# Fitting an antibody Fv to a charged and hydrophobic helical surface

A surface that places charged side chains beside exposed leucines and valines poses two chemical problems at once. A binder must cover the hydrocarbon, and it must also compensate any polar group that it strips of water. The target here, a bacterial four helix bundle protein, presents such a surface to an antibody Fv.

Target sequence: MCTLAEPSTLQKKAEIFLEKDVYPLLKNFPQSEKFSLSQEIKQSCFKLIRASVMANNLKVVKKRVEWLEEADAEKTLLLVLFGVARTQKYITQKKLL

Starting design: VH: QVQLVQSGAEVKKPGSSVKVSCKASGGSIRRLLISWVRQAPGQGLEWMGWILRVVGKPNYAQKFQGRVIITADESSNTAYMELNSLKSEDTAVYYCAKSMFGYDMETGKIRPDYMNIWGQGTMVTVSS VL: DIVLTQTPLSLPVSLGDQASISCRSSQSVVDSNGNTLLHWYLQKPGQSPKLLIYKVSNRYSGVPDRFSGSGSGTDFTLKISRVEAEDLGVYFCSQSSLNPTVTFGAGTKLELK

In silico complex, binder last:
Amino acid sequence: MCTLAEPSTLQKKAEIFLEKDVYPLLKNFPQSEKFSLSQEIKQSCFKLIRASVMANNLKVVKKRVEWLEEADAEKTLLLVLFGVARTQKYITQKKLL
Amino acid sequence: QVQLVQSGAEVKKPGSSVKVSCKASGGSIRRLLISWVRQAPGQGLEWMGWILRVVGKPNYAQKFQGRVIITADESSNTAYMELNSLKSEDTAVYYCAKSMFGYDMETGKIRPDYMNIWGQGTMVTVSS
Amino acid sequence: DIVLTQTPLSLPVSLGDQASISCRSSQSVVDSNGNTLLHWYLQKPGQSPKLLIYKVSNRYSGVPDRFSGSGSGTDFTLKISRVEAEDLGVYFCSQSSLNPTVTFGAGTKLELK
């Protein structure tokens, strides 16, 4: 669990995670969560990717750090949301990043 | 980026209640961990509790349990702190702040962390 | 409950002086991941507190490099290499923990002689 990856590496990891892990897992969530837990998980992934893109594209070190902090906050929220999903028995794996 | 703007100063009588608002811009209140901290005149800072609306129920400092209600309204993008049964020692400036947070995967507990964005504060005076 | 003891409570200085503020914790402030959750805030007169240093030694965005934090175990220090007028105010150390409790030191007032 490394939070200090370069912005381009963070962006790529987040994109792969969304495509390869999140969407397949969400298929198993009940339809009742479509506009709640499932939506929140997707939003965190999208915001993580957005923060990574912003960190990649900005030249000013102060602004890059701010976006990387935002990315870390979204990653942490995502862990919280997967914790909720596990409590609700929607997922059974413990290899969440 | 995120900004927090609080409601104006209030003067209250002992035994009444106060509800302080904290409006967020630049981010959704639903996904922000909002902490509440107060500061009596000439005194230090005292943490009261926090809410992360997307997860559910707020968490309160034991000293305030039973008297404080912390909520967040997504439609107005505003968090609230209500303190009941006011006493003169509740006279203070009340701050809301965006906290970073950690998460312990083994216990499932959210841990508030450093507070990187603060509201301007709301003076609440309790006097007869 | 973790108690943070700051010394001194008042620190008179002249502009250009070096200043040093101590924060001692009654117990460990290290989380299960090894992070030391000790932070510093500055409250200038008439303003809300603002974050200076997080996790012992990390300067927050926009904080001048004349501010530095250090420490280990239960003893922590904030240093200002050359005090400027804008640095005057009250400095608070703070801890966060795995439990929902956040605590603050009593504050150190940095003021002109």
């Amino acid at each position: 669990m490394c939070t200090l990856a370069e912005p381009s590496t963070l962006q790529k990891k987040a994109e792969i995670f969304l495509e390869k892990d999140v969407y397949p897992l969400l298929k198993n969530f009940p339809q009742s969560e479509k506009f709640s837990l499932s939506q929140e998980i997707k939003q965190s992934c999208f915001k993580l990717i957005r923060a990574s893109v912003m960190a990649n594209n900005l030249k000013v070190v102060k602004k890059r750090v701010e976006w990387l902090e935002e990315a870390d906050a979204e990653k942490t929220l995502l862990l919280v949301l997967f914790g909720v999903a596990r409590t609700q028995k929607y997922i059974t794996q413990k290899k969440l990043l | 980026q995120v900004q927090l703007v609080q409601s104006g100063a209030e003067v209250k009588k002992p035994g009444s209640s106060v509800k302080v608002s904290c409006k967020a811009s630049g981010g959704s209140i639903r996904r922000l961990l909002i902490s509440w901290v107060r500061q009596a005149p000439g005194q230090g800072l005292e943490w009261m509790g926090w809410i992360l609306r997307v997860v559910g129920k707020p968490n309160y400092a034991q000293k305030f349990q039973g008297r404080v209600i912390i909520t967040a309204d997504e439609s107005s993008n505003t968090a609230y702190m209500e303190l009941n049964s006011l006493k003169s020692e509740d006279t203070a400036v009340y701050y809301c702040a965006k906290s970073m947070f950690g998460y312990d995967m083994e216990t499932g507990k959210i841990r508030p962390d450093y507070m990187n964005i603060w509201g301007q504060g709301t003076m609440v005076t309790v006097s007869s | 409950d973790i108690v943070l003891t700051q010394t001194p409570l008042s620190l008179p200085v002249s502009l250009g002086d070096q200043a040093s503020i101590s924060c001692r914790s009654s117990q460990s402030v290290v989380d299960s991941n090894g992070n030391t959750l000790l932070h510093w805030y500055l409250q200038k007169p008439g303003q809300s507190p603002k974050l200076l240093i997080y996790k012992v030694s990390n300067r927050y965005s926009g904080v001048p490099d004349r501010f530095s934090g250090s420490g280990s175990g239960t003893d922590f220090t904030l240093k200002i290499s050359r005090v400027e007028a804008e640095d005057l105010g009250v400095y608070f150390c703070s801890q966060s923990s795995l439990n929902p409790t956040v605590t603050f030191g009593a504050g150190t007032k940095l003021e002109l002689k």

All structures and binding outcomes here are computed predictions, not measurements. Binder residues are labelled heavy or light and numbered sequentially along each chain, rather than by an antibody scheme. Each mutant is made from and compared with the incumbent, the best design so far.

## The heavy-chain loops across the helices

The first mutant combines heavy arginine 31 to glycine with heavy phenylalanine 101 to isoleucine. In CDR-H1, Arg31 forms salt bridges with target Glu40 and Glu74, hydrogen-bonds to Ser44, and lies against Gln43, Leu77 and the like-charged Lys47. In CDR-H3, Phe101 rests on target Thr76 and Leu77. The pair is predicted to be highly unfavorable for binding, and no reliable complex emerges. Glycine cannot replace the arginine's polar network, a likely cost, although the two mutations are not separated.

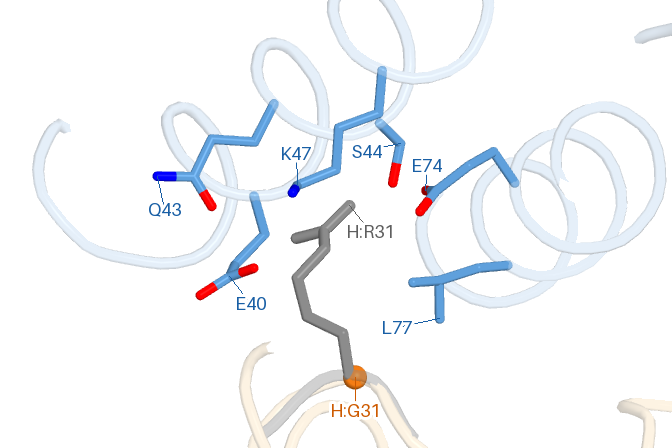
Heavy arginine 31 to glycine is overlaid on the earlier pose, with the old side chain gray, the new residue orange, and target Glu40, Ser44, Glu74 and their neighbors blue. In every panel, a dashed line is a polar contact in that particular model; a bond that most other predictions lack is treated as absent in the text.

Heavy valine 54 to arginine, in CDR-H2, comes with heavy tyrosine 103 to methionine, in CDR-H3. The valine contacts target Glu40, and the tyrosine covers target Leu79 and Val80. If tested, this mutant should come out far behind the incumbent. Its placement is uncertain, but arginine may be too large for the valine's space, despite the nearby acids.

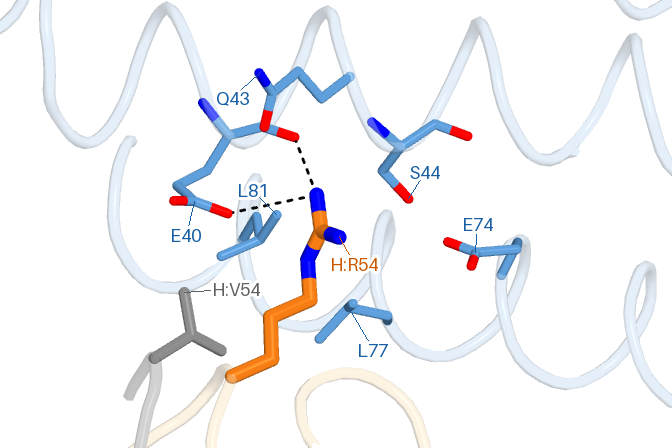
Heavy valine 54 to arginine is shown with target Glu40, Glu74, Leu77 and Leu81.

The next mutations are heavy lysine 57 to methionine and heavy methionine 100 to lysine. Lys57, in CDR-H2, has no persistent target contact, while Met100, in CDR-H3, grazes target Glu69 and Ala73. Benchmarked against the incumbent, the mutant ranks higher for predicted binding, and both mutations are carried forward. Contacts at these positions are unchanged, while heavy Gln1 loses its packing with target Trp67 and heavy Arg31 its packing with target Lys47. A positive charge near Glu69 may help, but no salt bridge appears to explain the gain.

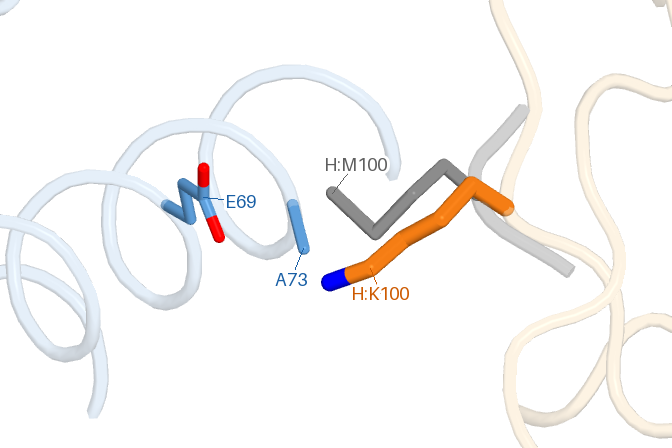
Heavy methionine 100 to lysine is shown beside target Glu69 and Ala73.

Heavy arginine 30 to asparagine is paired with heavy tyrosine 103 to threonine. The arginine, in CDR-H1, forms a salt bridge with target Glu40, and the tyrosine lies over target Leu79 and Val80. With the incumbent as reference, the computed result is worse. The mutant has no dependable pose, and either the missing charge or the shorter reach of threonine could be responsible.

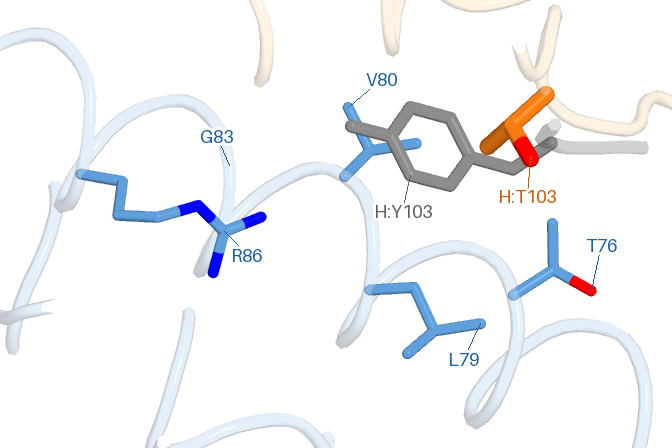
Heavy tyrosine 103 to threonine is shown with target Thr76, Leu79 and Val80.

## The contacts around target Glu69 and Val80

Heavy arginine 31 to isoleucine accompanies light tyrosine 54 to phenylalanine. The arginine bridges target Glu40 and Glu74 and now also hydrogen-bonds to the Glu40 backbone. The tyrosine, a framework residue, leans on target Glu69 and hydrogen-bonds to it. Binding after these mutations is predicted to be much weaker, with no well-defined complex. Both remove hydrogen-bond donors, which probably leaves target carboxylates poorly compensated.

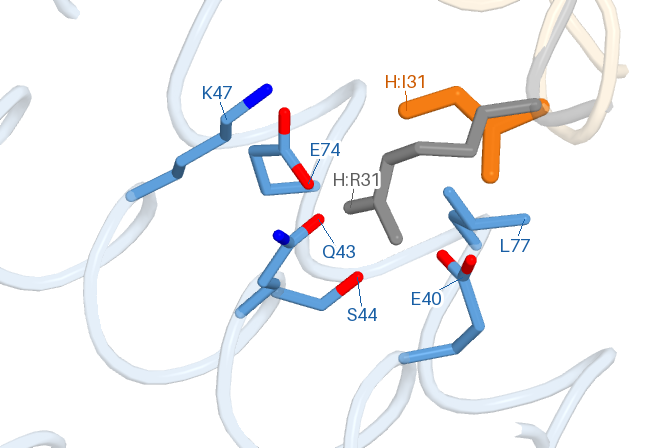
Heavy arginine 31 to isoleucine is overlaid on the earlier pose near target Glu40, Ser44 and Glu74.

The binder is next altered by heavy leucine 52 to valine and heavy tyrosine 103 to glutamate. Leu52, in CDR-H2, brushes target Val80, which the tyrosine covers along with Leu79. The modelled grip is thereby greatly loosened, and the binder cannot be placed reliably. A carboxylate is plausibly costly to desolvate against this hydrophobic patch, though shortening the leucine may also matter.

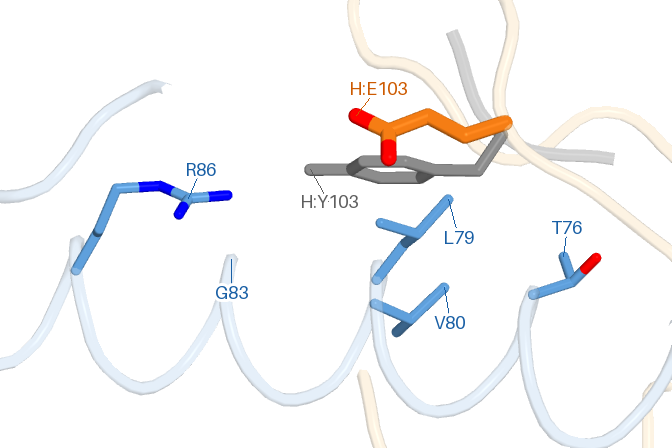
Heavy tyrosine 103 to glutamate is overlaid on the earlier pose near target Leu79, Val80 and Arg86.

Heavy leucine 52 to phenylalanine and light tyrosine 54 to tryptophan enlarge, respectively, a marginal neighbor of target Val80 and a hydrogen-bond partner of target Glu69. The combination is predicted to be strongly unfavorable for binding. No trustworthy pose results, so crowding by the rings and loss of the tyrosine hydroxyl remain only possible causes.

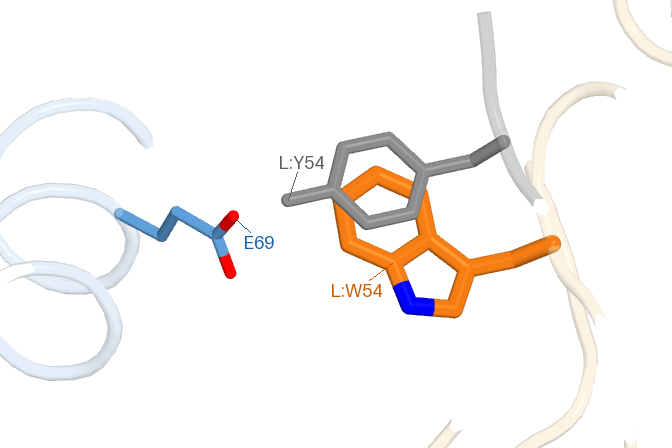
Light tyrosine 54 to tryptophan is shown beside target Glu69.

Heavy lysine 100 to arginine comes with heavy threonine 107 to serine, both in CDR-H3. The lysine skims target Glu69 and Ala73, and the threonine has no lasting contact. If tested, this mutant should come out about level with the incumbent, which is retained. Arg100 settles against target Ala73, while Ser107 remains unengaged. Either long cation appears acceptable at heavy position 100.

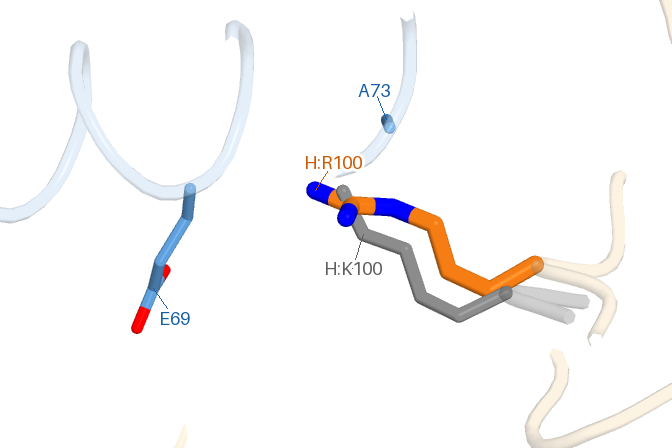
Heavy lysine 100 to arginine is shown with target Glu69 and Ala73.

Heavy tyrosine 103 to phenylalanine, over target Leu79 and Val80, is combined with light tyrosine 54 to arginine, at the hydrogen bond to target Glu69. Against the incumbent, the mutant ranks lower for predicted binding. Heavy Phe103 keeps both hydrophobic contacts, whereas light Arg54 scarcely reaches Glu69. The lost hydrogen bond and packing are the likelier cause, and they illustrate that an opposite charge nearby does not guarantee a salt bridge.

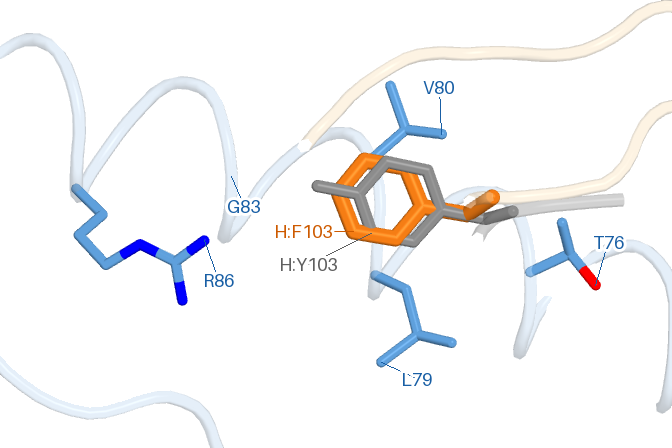
Heavy tyrosine 103 to phenylalanine is shown with target Leu79, Val80 and Gly83.

## CDR-H3 and the neighboring loops

Heavy arginine 31 to glutamine is paired with heavy methionine 105 to valine. The arginine links target Glu40, Ser44 and Glu74, and the methionine, in CDR-H3, rests on target Leu79 in the incumbent. The computed comparison comes out far worse, without a settled pose. Glutamine can donate hydrogen bonds but cannot form salt bridges, and valine may fall short of Leu79.

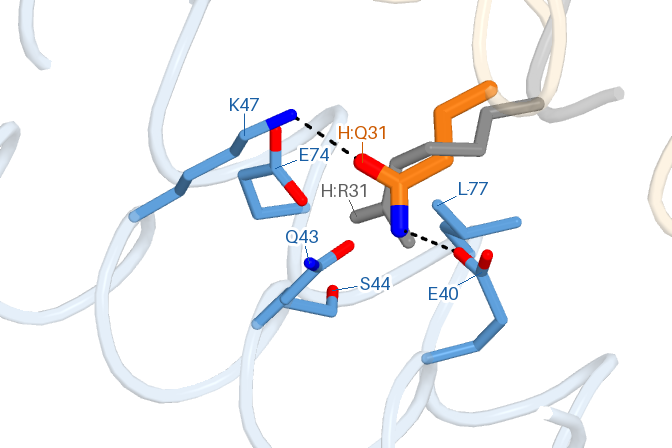
Heavy arginine 31 to glutamine is shown with target Glu40, Ser44 and Glu74.

Heavy tyrosine 103 to proline replaces the ring over target Leu79 and Val80, while light serine 61 to threonine changes a CDR-L2 residue hydrogen-bonded to target Glu66. Binding after these mutations is expected to be far weaker. The complex is poorly defined, but proline offers little reach and may distort the loop backbone.

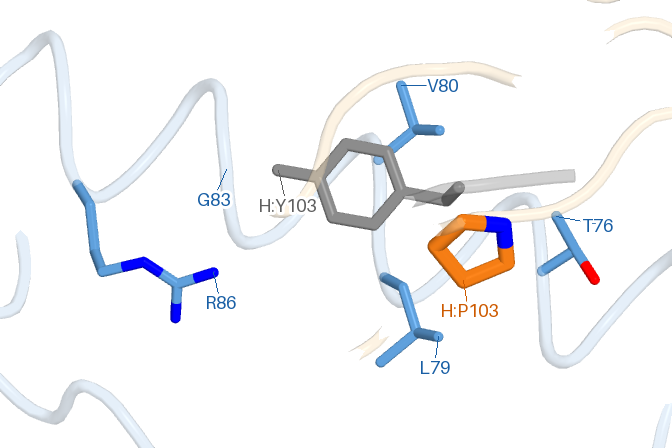
Heavy tyrosine 103 to proline is overlaid on the earlier pose near target Leu79 and Val80.

The binder is then altered by heavy isoleucine 110 to leucine and light asparagine 99 to serine. The isoleucine, in CDR-H3, contacts target Val80, and the asparagine, in CDR-L3, has no consistent target partner. The predicted grip is thereby loosened. Heavy Leu110 still meets Val80, and heavy Val54 and Val55 gain packing against target Leu77 and Val80, respectively. These contacts do not explain the decline.

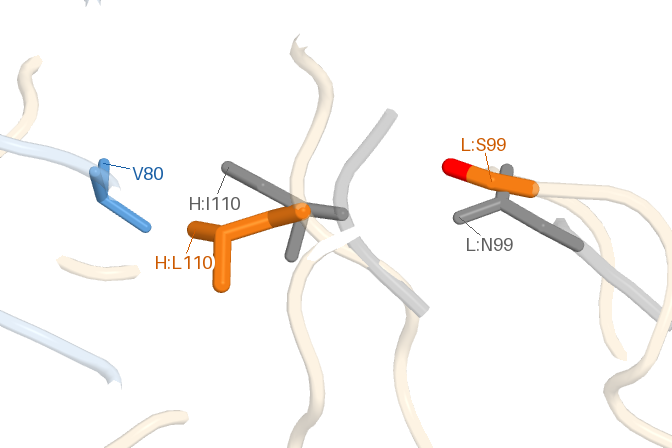
Heavy isoleucine 110 to leucine and light asparagine 99 to serine are shown with target Val80.

Heavy leucine 52 to tryptophan and heavy glycine 102 to histidine change residues in glancing contact with target Val80 and Thr76, respectively. Together they are predicted to be very unfavorable for binding, and no convincing pose is found. Both add bulk where there may be little room, and CDR-H3 may also depend on the flexibility of glycine.

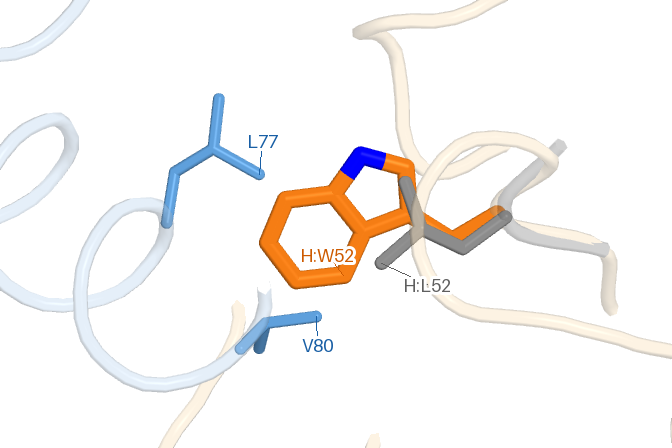
Heavy leucine 52 to tryptophan is overlaid on the earlier pose near target Leu77 and Val80.

## Target Glu40 and the adjoining hydrophobic patch

Heavy arginine 30 to lysine comes with heavy valine 55 to alanine. The arginine pairs with target Glu40, and the valine, in CDR-H2, lightly contacts target Val80. If tested, this mutant should come out ahead of the incumbent, and both mutations are kept. Heavy Lys30 preserves the packing and salt bridge, while heavy Ala55 grazes target Val80 and Val84. The smaller residue may let the loop sit more comfortably, but neither mutation can be credited alone.

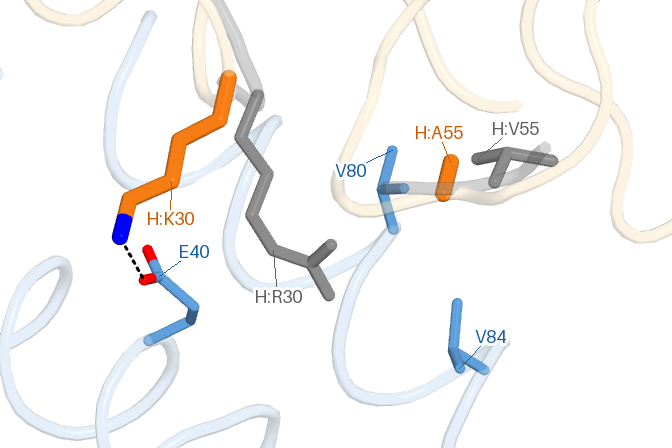
Heavy arginine 30 to lysine and heavy valine 55 to alanine are shown with target Glu40, Val80 and Val84.

Heavy phenylalanine 101 to isoleucine is now combined with heavy tyrosine 103 to arginine. The first ring contacts target Thr76 and Leu77, the second Leu79 and Val80. Benchmarked against the incumbent, the mutant ranks about equally for predicted binding and is not adopted. Heavy Ile101 retains both contacts, and heavy Arg103 retains Leu79, perhaps through its aliphatic stem. This tolerance of isoleucine suggests that losing heavy Arg31 is the main cost in the first mutant, although the backgrounds differ.

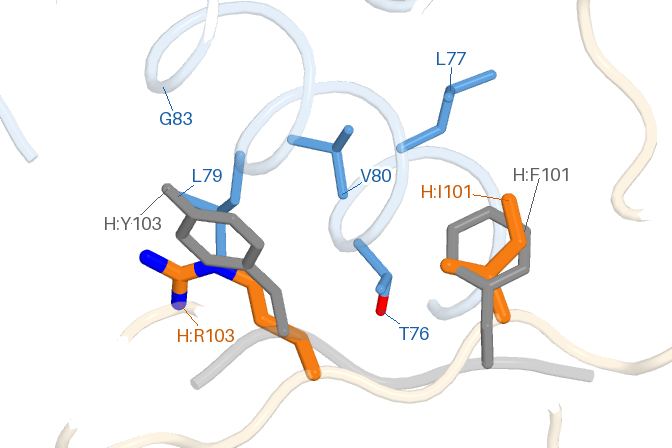
Heavy tyrosine 103 to arginine and heavy phenylalanine 101 to isoleucine are shown with target Thr76, Leu77, Leu79 and Val80.

Heavy leucine 52 to arginine accompanies light tyrosine 54 to glutamine. In this incumbent, the leucine brushes target Leu77 and Val80, and the tyrosine only skims target Glu69. Relative to that reference, computed binding is far worse, with no reliable arrangement of the partners. A bulky, charged group beside two hydrophobic residues is a plausible cause.

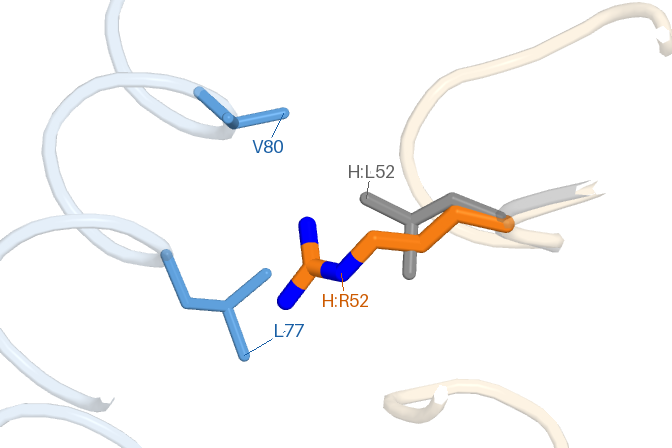
Heavy leucine 52 to arginine is overlaid on the earlier pose near target Leu77 and Val80.

Heavy serine 99 to leucine is paired with heavy phenylalanine 101 to tyrosine. The serine, in CDR-H3, makes no sustained target contact, while the phenylalanine lies on target Thr76 and Leu77. Binding after these mutations is predicted to be stronger, and the mutant becomes the incumbent. Heavy Leu99 remains unengaged, and heavy Tyr101 keeps only the Thr76 packing. The contacts do not account for the gain, which might reflect better support of the loop.

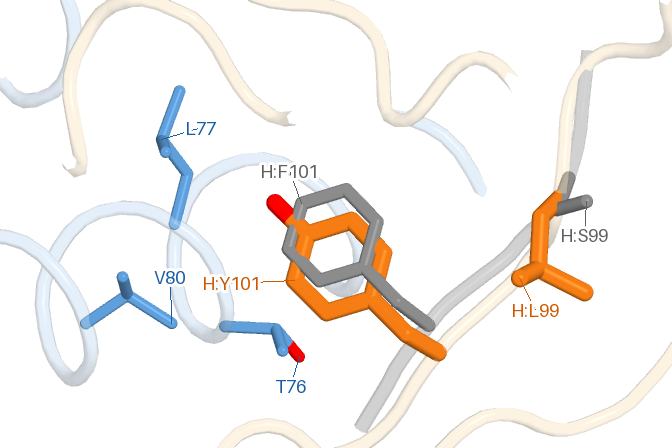
Heavy phenylalanine 101 to tyrosine and heavy serine 99 to leucine are shown with target Thr76, Leu77 and Val80.

The binder is altered by heavy arginine 31 to tryptophan and heavy valine 54 to leucine. The arginine bonds to target Glu40, Ser44 and Glu74, and the valine fits against target Glu40 and Leu81. The modelled grip is thereby sharply loosened, and the pose becomes uncertain. Tryptophan cannot supply the salt bridges, and two bulky replacements may crowd the region around Glu40.

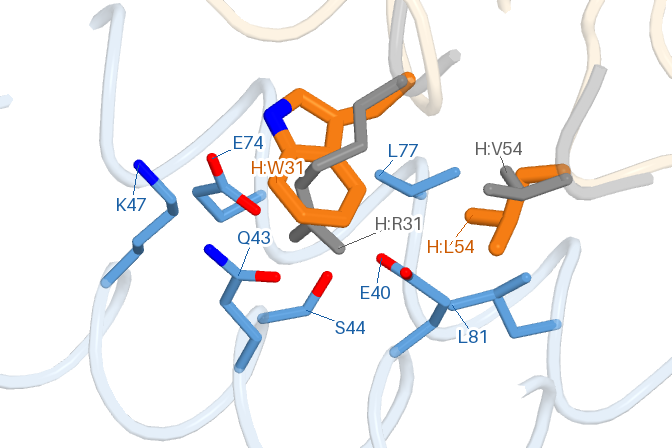
Heavy arginine 31 to tryptophan and heavy valine 54 to leucine are overlaid on the earlier pose near target Glu40, Glu74 and Leu81.

## The interface as a whole

The best design carries heavy arginine 30 to lysine, valine 55 to alanine, lysine 57 to methionine, serine 99 to leucine, methionine 100 to lysine and phenylalanine 101 to tyrosine, with the light chain unchanged. It ranks far above the starting design for predicted binding, and its interface is modelled with moderate confidence.

Final design: VH: QVQLVQSGAEVKKPGSSVKVSCKASGGSIKRLLISWVRQAPGQGLEWMGWILRVAGMPNYAQKFQGRVIITADESSNTAYMELNSLKSEDTAVYYCAKLKYGYDMETGKIRPDYMNIWGQGTMVTVSS VL: DIVLTQTPLSLPVSLGDQASISCRSSQSVVDSNGNTLLHWYLQKPGQSPKLLIYKVSNRYSGVPDRFSGSGSGTDFTLKISRVEAEDLGVYFCSQSSLNPTVTFGAGTKLELK

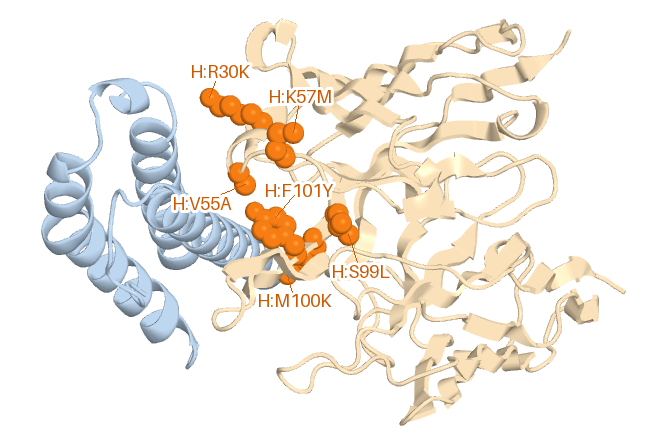
The final complex is shown with the target pale blue, the binder pale orange and the side chains that differ from the start as orange spheres.

The predictions favor positive charge in CDR-H1, with heavy Lys30 paired to target Glu40 and heavy Arg31 spanning target Glu40, Ser44 and Glu74. Beside them, a compact heavy Val54 meets target Glu40 and Leu81. CDR-H3 supplies aromatic and aliphatic cover, with heavy Tyr101 on target Thr76 and heavy Tyr103, Met105 and Ile110 across target Leu79 and Val80. Isoleucine at heavy 101 and arginine at heavy 103 are tolerated together, so rings do not appear essential. At the margins, the favored combinations include a small residue at heavy 55 and a cation at heavy 100.

The predictions disfavor every mutant that puts an uncharged residue at heavy 31, enlarges heavy Val54, or replaces heavy Leu52 or light Tyr54. They also disfavor those with threonine, glutamate or proline at heavy 103, and even methionine or phenylalanine there does not ensure a tolerated mutant. Because all mutations come in pairs, these preferences are inferences. Overall, the predictions favor preserving the salt bridges and hydrophobic cover while making conservative changes at contacts and varying the loop residues around them.